Mutating a nanobody against a Sutterella RloB family protein

The target was an RloB family protein from Sutterella wadsworthensis, possibly a single domain of the full protein.

Target sequence: MSQIFLDKLFIPLFFIEEVFVASKKTDTLRMKRYGNRSMSGRFYKTRFFIVAEGSQTERDYLTILRCLFNIVITMPPADTHSAPNHLLKKAKDLYKYNEIGRSDEFWIILDKDDWEVSKINELQHWISSIGMMRRSGVVLSNPKFEYWLLLHFEEGYGVVTAKECDNRLKRWLKDYSKNLRQKDFTEDLIIAAIERSKNRAKHIKDLSSDDACTNMHELVEHIIAVSKTAPKKS

The site stretched from the helix bearing I120, N121, Q124, H125 and S128, across strand residues S136 and L140, to the helix bearing E218 and H222. The M133–R134 loop bordered it, as did the segment from A201 to N215.

Starting nanobody: EVQLVESGGGLVQAGGSLRLSCAASGSDYWGTDMRWYRQAPGKQRELVASISFLGLKYYVDSVKGRFTISRDNAENTLYLQMNSLKPEDTAVYYCWDRDGSDVLEDYWGQGTQVTVSS

A model of the two together, with the target as the first chain:
Amino acid sequence: MSQIFLDKLFIPLFFIEEVFVASKKTDTLRMKRYGNRSMSGRFYKTRFFIVAEGSQTERDYLTILRCLFNIVITMPPADTHSAPNHLLKKAKDLYKYNEIGRSDEFWIILDKDDWEVSKINELQHWISSIGMMRRSGVVLSNPKFEYWLLLHFEEGYGVVTAKECDNRLKRWLKDYSKNLRQKDFTEDLIIAAIERSKNRAKHIKDLSSDDACTNMHELVEHIIAVSKTAPKKS
Amino acid sequence: EVQLVESGGGLVQAGGSLRLSCAASGSDYWGTDMRWYRQAPGKQRELVASISFLGLKYYVDSVKGRFTISRDNAENTLYLQMNSLKPEDTAVYYCWDRDGSDVLEDYWGQGTQVTVSS
Repeated sequence: MSQIFLDKLFIPLFFIEEVFVASKKTDTLRMKRYGNRSMSGRFYKTRFFIVAEGSQTERDYLTILRCLFNIVITMPPADTHSAPNHLLKKAKDLYKYNEIGRSDEFWIILDKDDWEVSKINELQHWISSIGMMRRSGVVLSNPKFEYWLLLHFEEGYGVVTAKECDNRLKRWLKDYSKNLRQKDFTEDLIIAAIERSKNRAKHIKDLSSDDACTNMHELVEHIIAVSKTAPKKS
Repeated sequence: EVQLVESGGGLVQAGGSLRLSCAASGSDYWGTDMRWYRQAPGKQRELVASISFLGLKYYVDSVKGRFTISRDNAENTLYLQMNSLKPEDTAVYYCWDRDGSDVLEDYWGQGTQVTVSS
């Protein structure tokens, strides 16, 4: 196993901000210690702490959002453990070992298909208990994250399986089996995905529904809103 | 801008019951994370109960078995049925809805006072 894979296991991409933050560890600690006074414009960026099941597609998309909206995203290392109890432990560790500030946000992202309701409820309970309210949440995508991607391009009716979702997404993304490209996800497309996702979410009844849906719009709306309240670049 | 209006509070003897209601003005959207919080004098606001995006219900340990959260999608109203009330349940109760009009800040109504006399 090469040095590159070990670095990828520690999420050099996900911790580009953490490597930057780690190499600037003293600056990060000073920012937290001096809060509002030291945060004169330059340090008012909200940090989005995101714990996800860790697919390359999820990481690519979040990187696109980071670049497009100029926001800070921090994620734990990618690994092969996706069970809710491992995801919860990763979330608790990330929360514990970072000094989460009053402007930061904390989110968990997972696909619906492999999880017992009781395990999903444990994640929701913890997120609700840490006192972050609107700045935290659980994103659940049914059947999977790629349904959120599909909503950028179409209304997404009639999707039931992950395979159907992939097949329809490929109609819109020629190179989908490769990395996602920033040019394929414009702000207008992201706004459309938000609207479509909200419209479908109005009709969620329970976890046993076969209809595809996601609440990813909750996180993405926050990312956009935060980008608009940051110090402006001309 | 969505505003949340809580009602149904009052003065009640220990062991009694109250039913709180929360109505959202300005929006008919009810499909995401909705919660009840409470705040006693001199204390921080704390979660009481929630309904998640997928309809899963959660209760803090101190109210389990006594309180029931529910919602009526036809009337866009969140409820909290409070039974076997105790003096320590005395607080101002607030509802919270993730789908408020401003995604950057939590908006709180005036709340509804619940006072449980011993």

Both chains are numbered sequentially, with no antibody numbering scheme. Every structure and binding outcome here was predicted by computation, and none was measured. Each step mutated the parent sequence, meaning the best design up to that point.

1. G55F added a side chain at a CDR2 position that had no steady target contact. The mutation was computed to be favorable and entered the parent sequence. The phenylalanine lay against target I204, K205 and D206, and probably helped by covering loop surface that glycine could not reach. Other contacts adjusted too: binder K57 gained a backbone hydrogen bond to target N121, while binder Y58 lost its bond to H125.

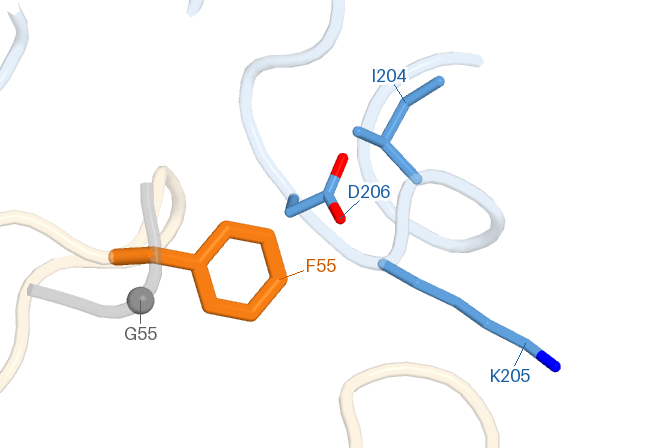
G55F beside target I204, K205 and D206, with the old residue gray, the new side chain orange and target residues blue. In every panel, a dashed line is a polar contact in that particular model; some don't hold up in repeat predictions, and the text doesn't count them.

2. L54Y replaced a CDR2 leucine nestled among target L140, C213, T214 and N215. The variant scored far below the parent sequence and was dropped. Tyrosine hydrogen-bonded to the L140 backbone and touched L207, but it left T214 and N215, and the whole pose shifted. The ring was likely too large for the space leucine had filled.

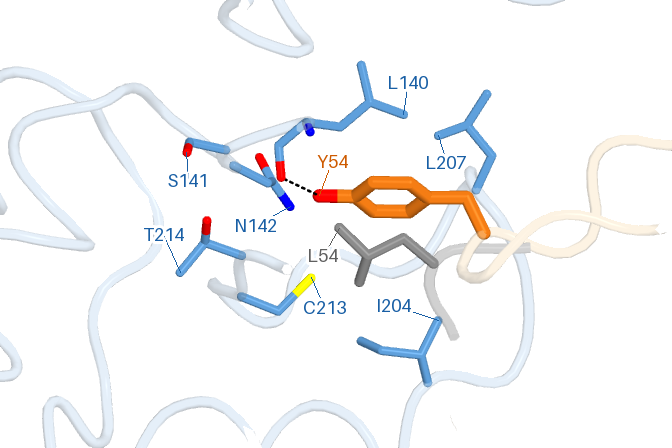
L54Y near target L140, L207, C213 and T214.

3. L56I altered a CDR2 leucine resting on target I120, Q124 and V138. By the score it was inferior, so leucine stayed. Isoleucine kept I120 but traded the other partners for N121 and L140, and the backbone bond from binder K57 disappeared. Since the two residues are equally large and similarly hydrophobic, branching close to the backbone may have been the poorer fit.

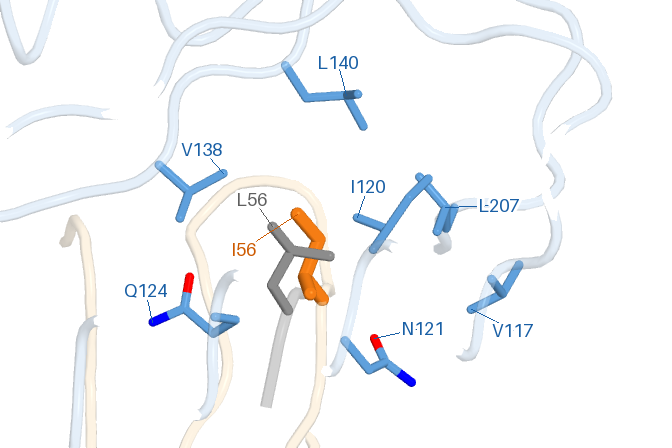
L56I among target I120, N121, Q124, V138 and L140.

4. K57P changed the CDR2 residue whose backbone was bonded to target N121. It scored level with the parent sequence and was not adopted. Proline, which has no amide hydrogen to donate, only grazed N121, while binder Y58 regained its bond to H125. Either the N121 bond mattered little or the exchange offset its loss.

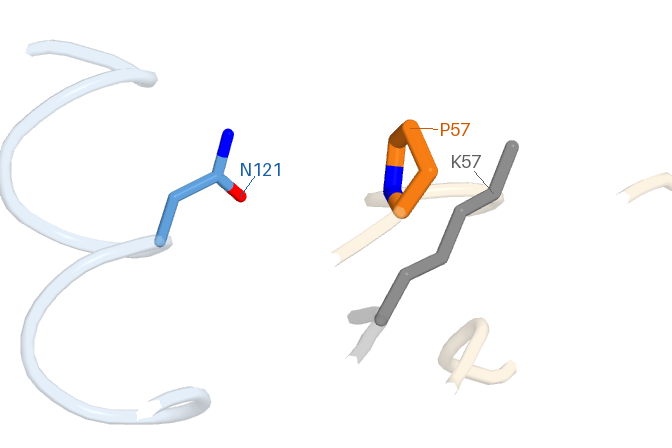
K57P next to target N121.

5. R98L removed a CDR3 arginine that lay against target W107 and R134, hydrogen-bonded to the S136 backbone and formed a salt bridge with E218. This was computed to be strongly unfavorable, and arginine was retained. Leucine touched only R134. The arginine's reach and charged, hydrogen-bonding tip had apparently tied together parts of the site that a short hydrocarbon could not.

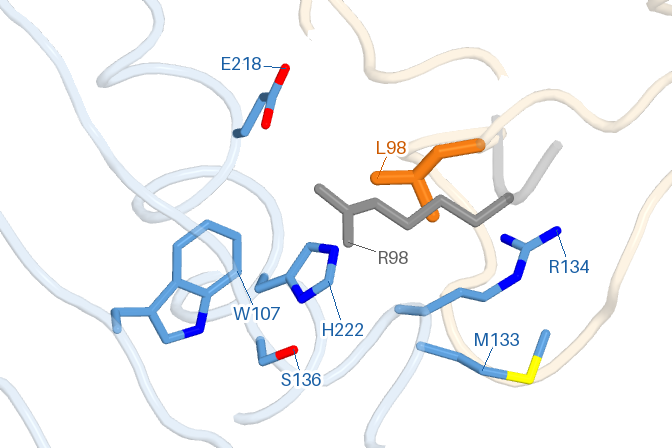
R98L with target W107, R134, S136 and E218.

6. F53T exchanged a CDR2 phenylalanine that leaned on target A201 and H217. The design scored far above the parent sequence and replaced it. Threonine donated a hydrogen bond to target E218, and binder S50 picked up one to Q124. A small hydroxyl side chain presumably suited the nearby carboxylate better than a bulky ring, and may have let CDR2 settle more comfortably.

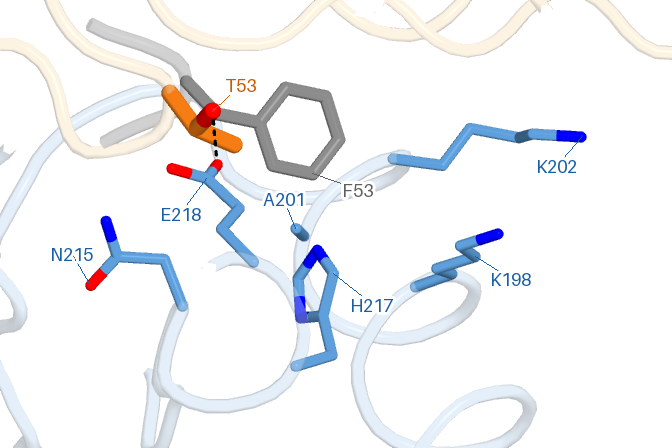
F53T near target A201, H217 and E218.

7. S50P+F55M changed two CDR2 residues: the serine was hydrogen-bonded to target Q124 and S128, and the phenylalanine covered I204, K205 and D206. The pair was superior by the score, and both mutations were carried forward. Proline met the serine's partners through packing, and methionine kept those of phenylalanine. Binder R35 also reached S128, although binder D33 now sat near the like charge of E218. A stiffer CDR2 or a more adaptable side chain at 55 could explain the gain, but this step could not separate them.

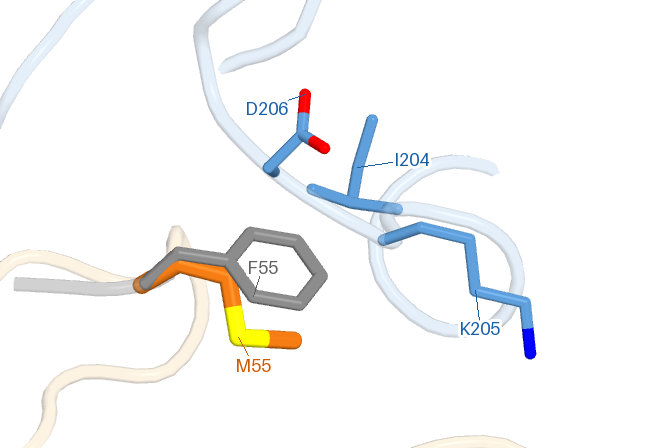
F55M against target I204, K205 and D206.

8. L56W+D106G altered the CDR2 leucine, now touching target I120, Q124 and L140, and a CDR3 aspartate lying against R134. The combination scored far below the parent sequence and was discarded. Tryptophan added V138, L207 and a hydrogen bond to Q124, whereas glycine scarcely reached R134. Binder L47 lost contact with S128, and V103 with E221. Crowding at 56 or a loosened CDR3 could have been responsible; in either case, the tryptophan's extra contacts did not rescue the pair.

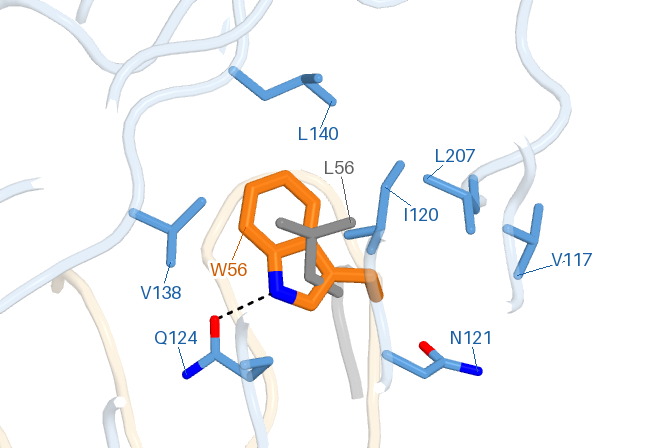
L56W among target I120, Q124, V138, L140 and L207.

9. G31S+E105K involved a CDR1 glycine with no steady contact and a CDR3 glutamate that only brushed target R134. The computed outcome was essentially unchanged, and the parent sequence stood. The new residues were just as detached, which probably explains why even a charge reversal was tolerated. Nearby, the backbone bond to R134 passed from binder V103 to L104, and binder D99 let go of H222.

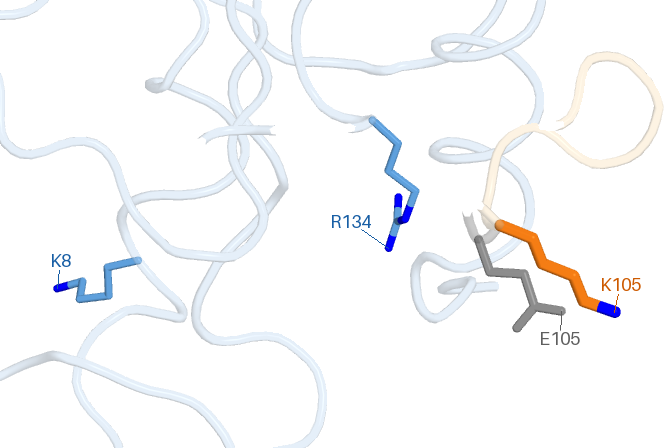
E105K near target K8 and R134.

10. L54F+K57T replaced the leucine set among target L140, C213, T214 and N215, along with the lysine whose backbone bonded to N121. The result was far inferior by the score, and neither mutation was kept. Phenylalanine held all the leucine's partners and added I204 and L207, but threonine lost the N121 bond, and binder D33 and P50 both lost contact with Q124. Because tyrosine at 54 had fared badly alone and proline at 57 had been neutral, the ring was the likelier culprit, though it was not isolated.

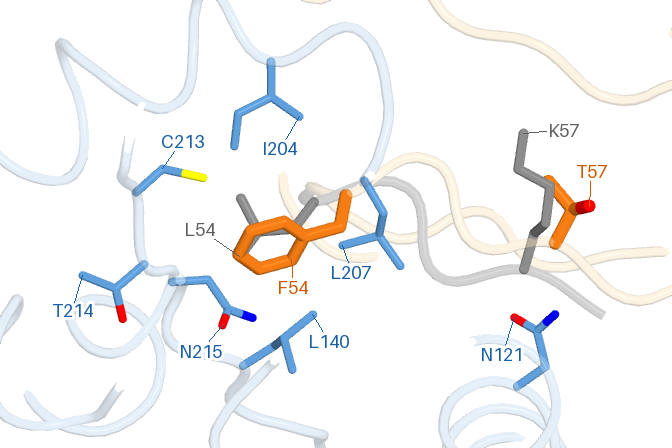
L54F+K57T with target N121, L140, I204, L207, C213, T214 and N215.

11. D33S+Y58F changed a CDR1 aspartate, bonded to target Q124 and close to E218, and a CDR2 tyrosine resting on H125. Together they were computed to be strongly unfavorable and were rejected. Serine removed the like-charge pairing but also the Q124 bond, while phenylalanine spread over Q124, H125 and S128. The pose moved, with binder R35 and L47 leaving S128 toward the M133 loop. The aspartate may have helped position the nanobody, but either mutation could have caused the shift.

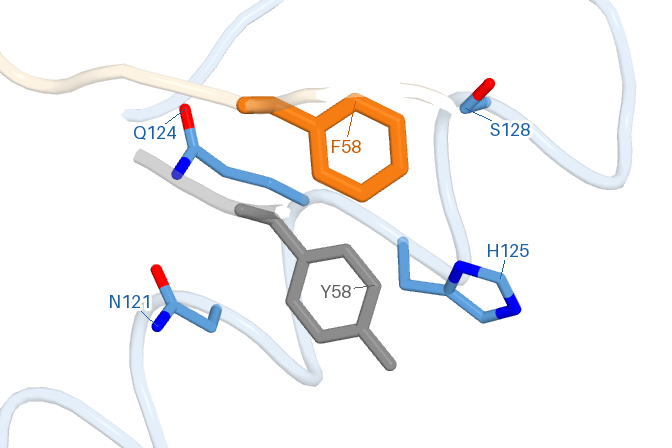
Y58F beside target Q124, H125 and S128.

12. P50A trimmed the CDR2 proline that sat against target Q124 and S128. It scored below the parent sequence, so proline remained. Alanine made only a glancing contact with S128, and binder D33 lost its Q124 bond. Proline's ring probably supplied useful packing or rigidity, although beating alanine did not prove that it had caused the gain in step 7.

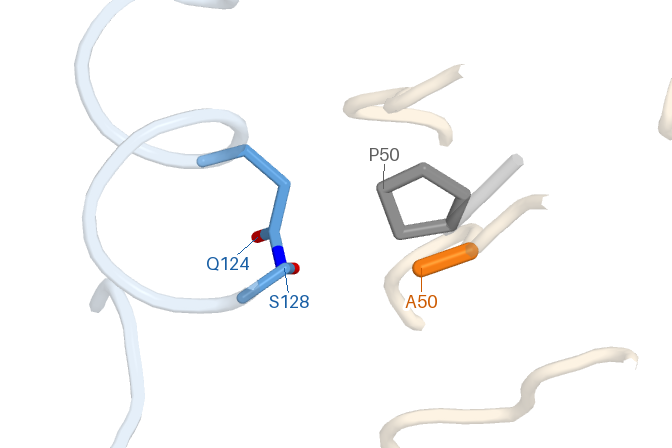
P50A facing target Q124 and S128.

13. W30E+D99Y replaced a CDR1 tryptophan lying on target K198 and a CDR3 aspartate that touched and hydrogen-bonded to H222. The pair was computed to be unfavorable and was set aside. Glutamate formed a salt bridge with K198, and binder D106 formed one with R134, but the tyrosine found no steady partner. Losing H222 was an incomplete explanation, since that had also happened in step 9 without a net cost. The tryptophan's broad face or the fit of tyrosine in CDR3 may have mattered.

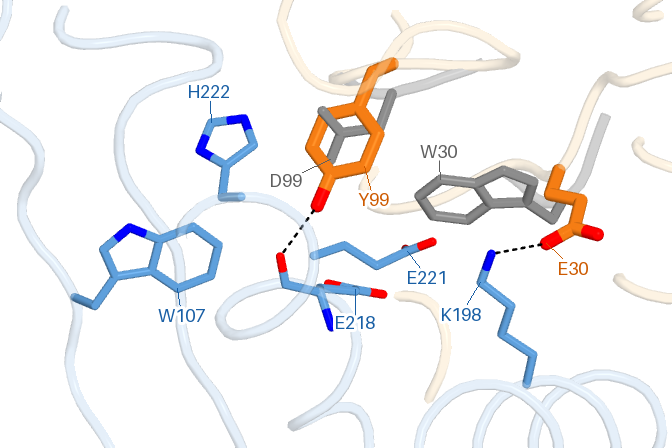
W30E+D99Y with target K198, E218, E221 and H222.

14. Y58S shortened the CDR2 tyrosine resting on target H125. The variant scored about even with the parent sequence, which was retained. Serine still touched H125 and added a hydrogen bond to it, while binder P50 slipped off Q124. An aromatic ring therefore seemed dispensable here, at least when a small polar residue could engage the histidine.

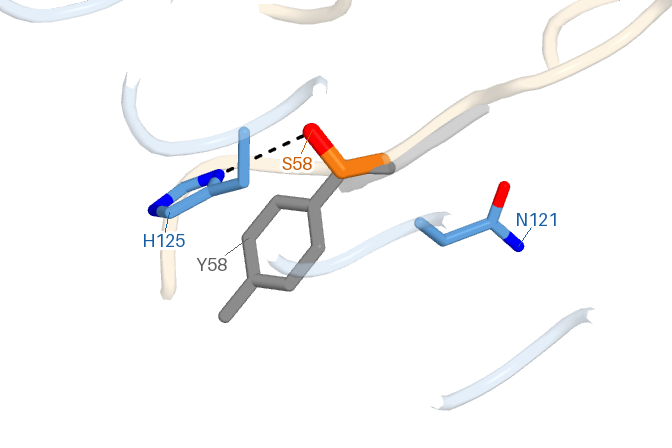
Y58S near target N121 and H125.

The best design overall came from step 7 and carried S50P+F53T+G55M relative to the start. It scored far above the starting nanobody, and its interface was predicted with confidence.

Final sequence: EVQLVESGGGLVQAGGSLRLSCAASGSDYWGTDMRWYRQAPGKQRELVAPISTLMLKYYVDSVKGRFTISRDNAENTLYLQMNSLKPEDTAVYYCWDRDGSDVLEDYWGQGTQVTVSS

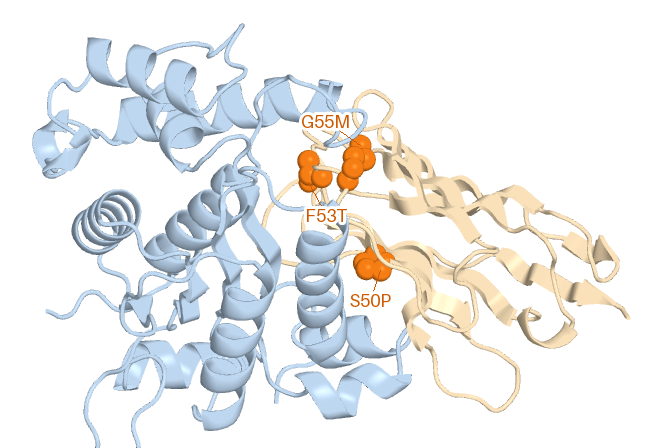
The whole final complex, with the target pale blue, the nanobody pale orange and side chains that differ from the start shown as orange spheres.

The predictions favored a closely fitted CDR2 and polar partners for target E218: threonine at binder position 53, and arginine at 98, which also reached the S136 backbone. Leucine was the preferred shape at 54, against target L140 and C213–N215, and at 56, against I120 and Q124. Position 55 favored a substantial hydrophobic side chain over target I204–D206, and proline suited 50, facing Q124 and S128. Binder Y37, W96 and W108 covered target M133 in the final model, but their importance went untested. Positions 31, 57, 58 and 105 tolerated some substitutions. The computed results argued against aromatic rings at 53 and 54, isoleucine at 56, alanine at 50 and loss of the arginine at 98. Less certainly, they also discouraged tryptophan at 56 and giving up W30, D33, D99 or D106, all of which were changed only in pairs.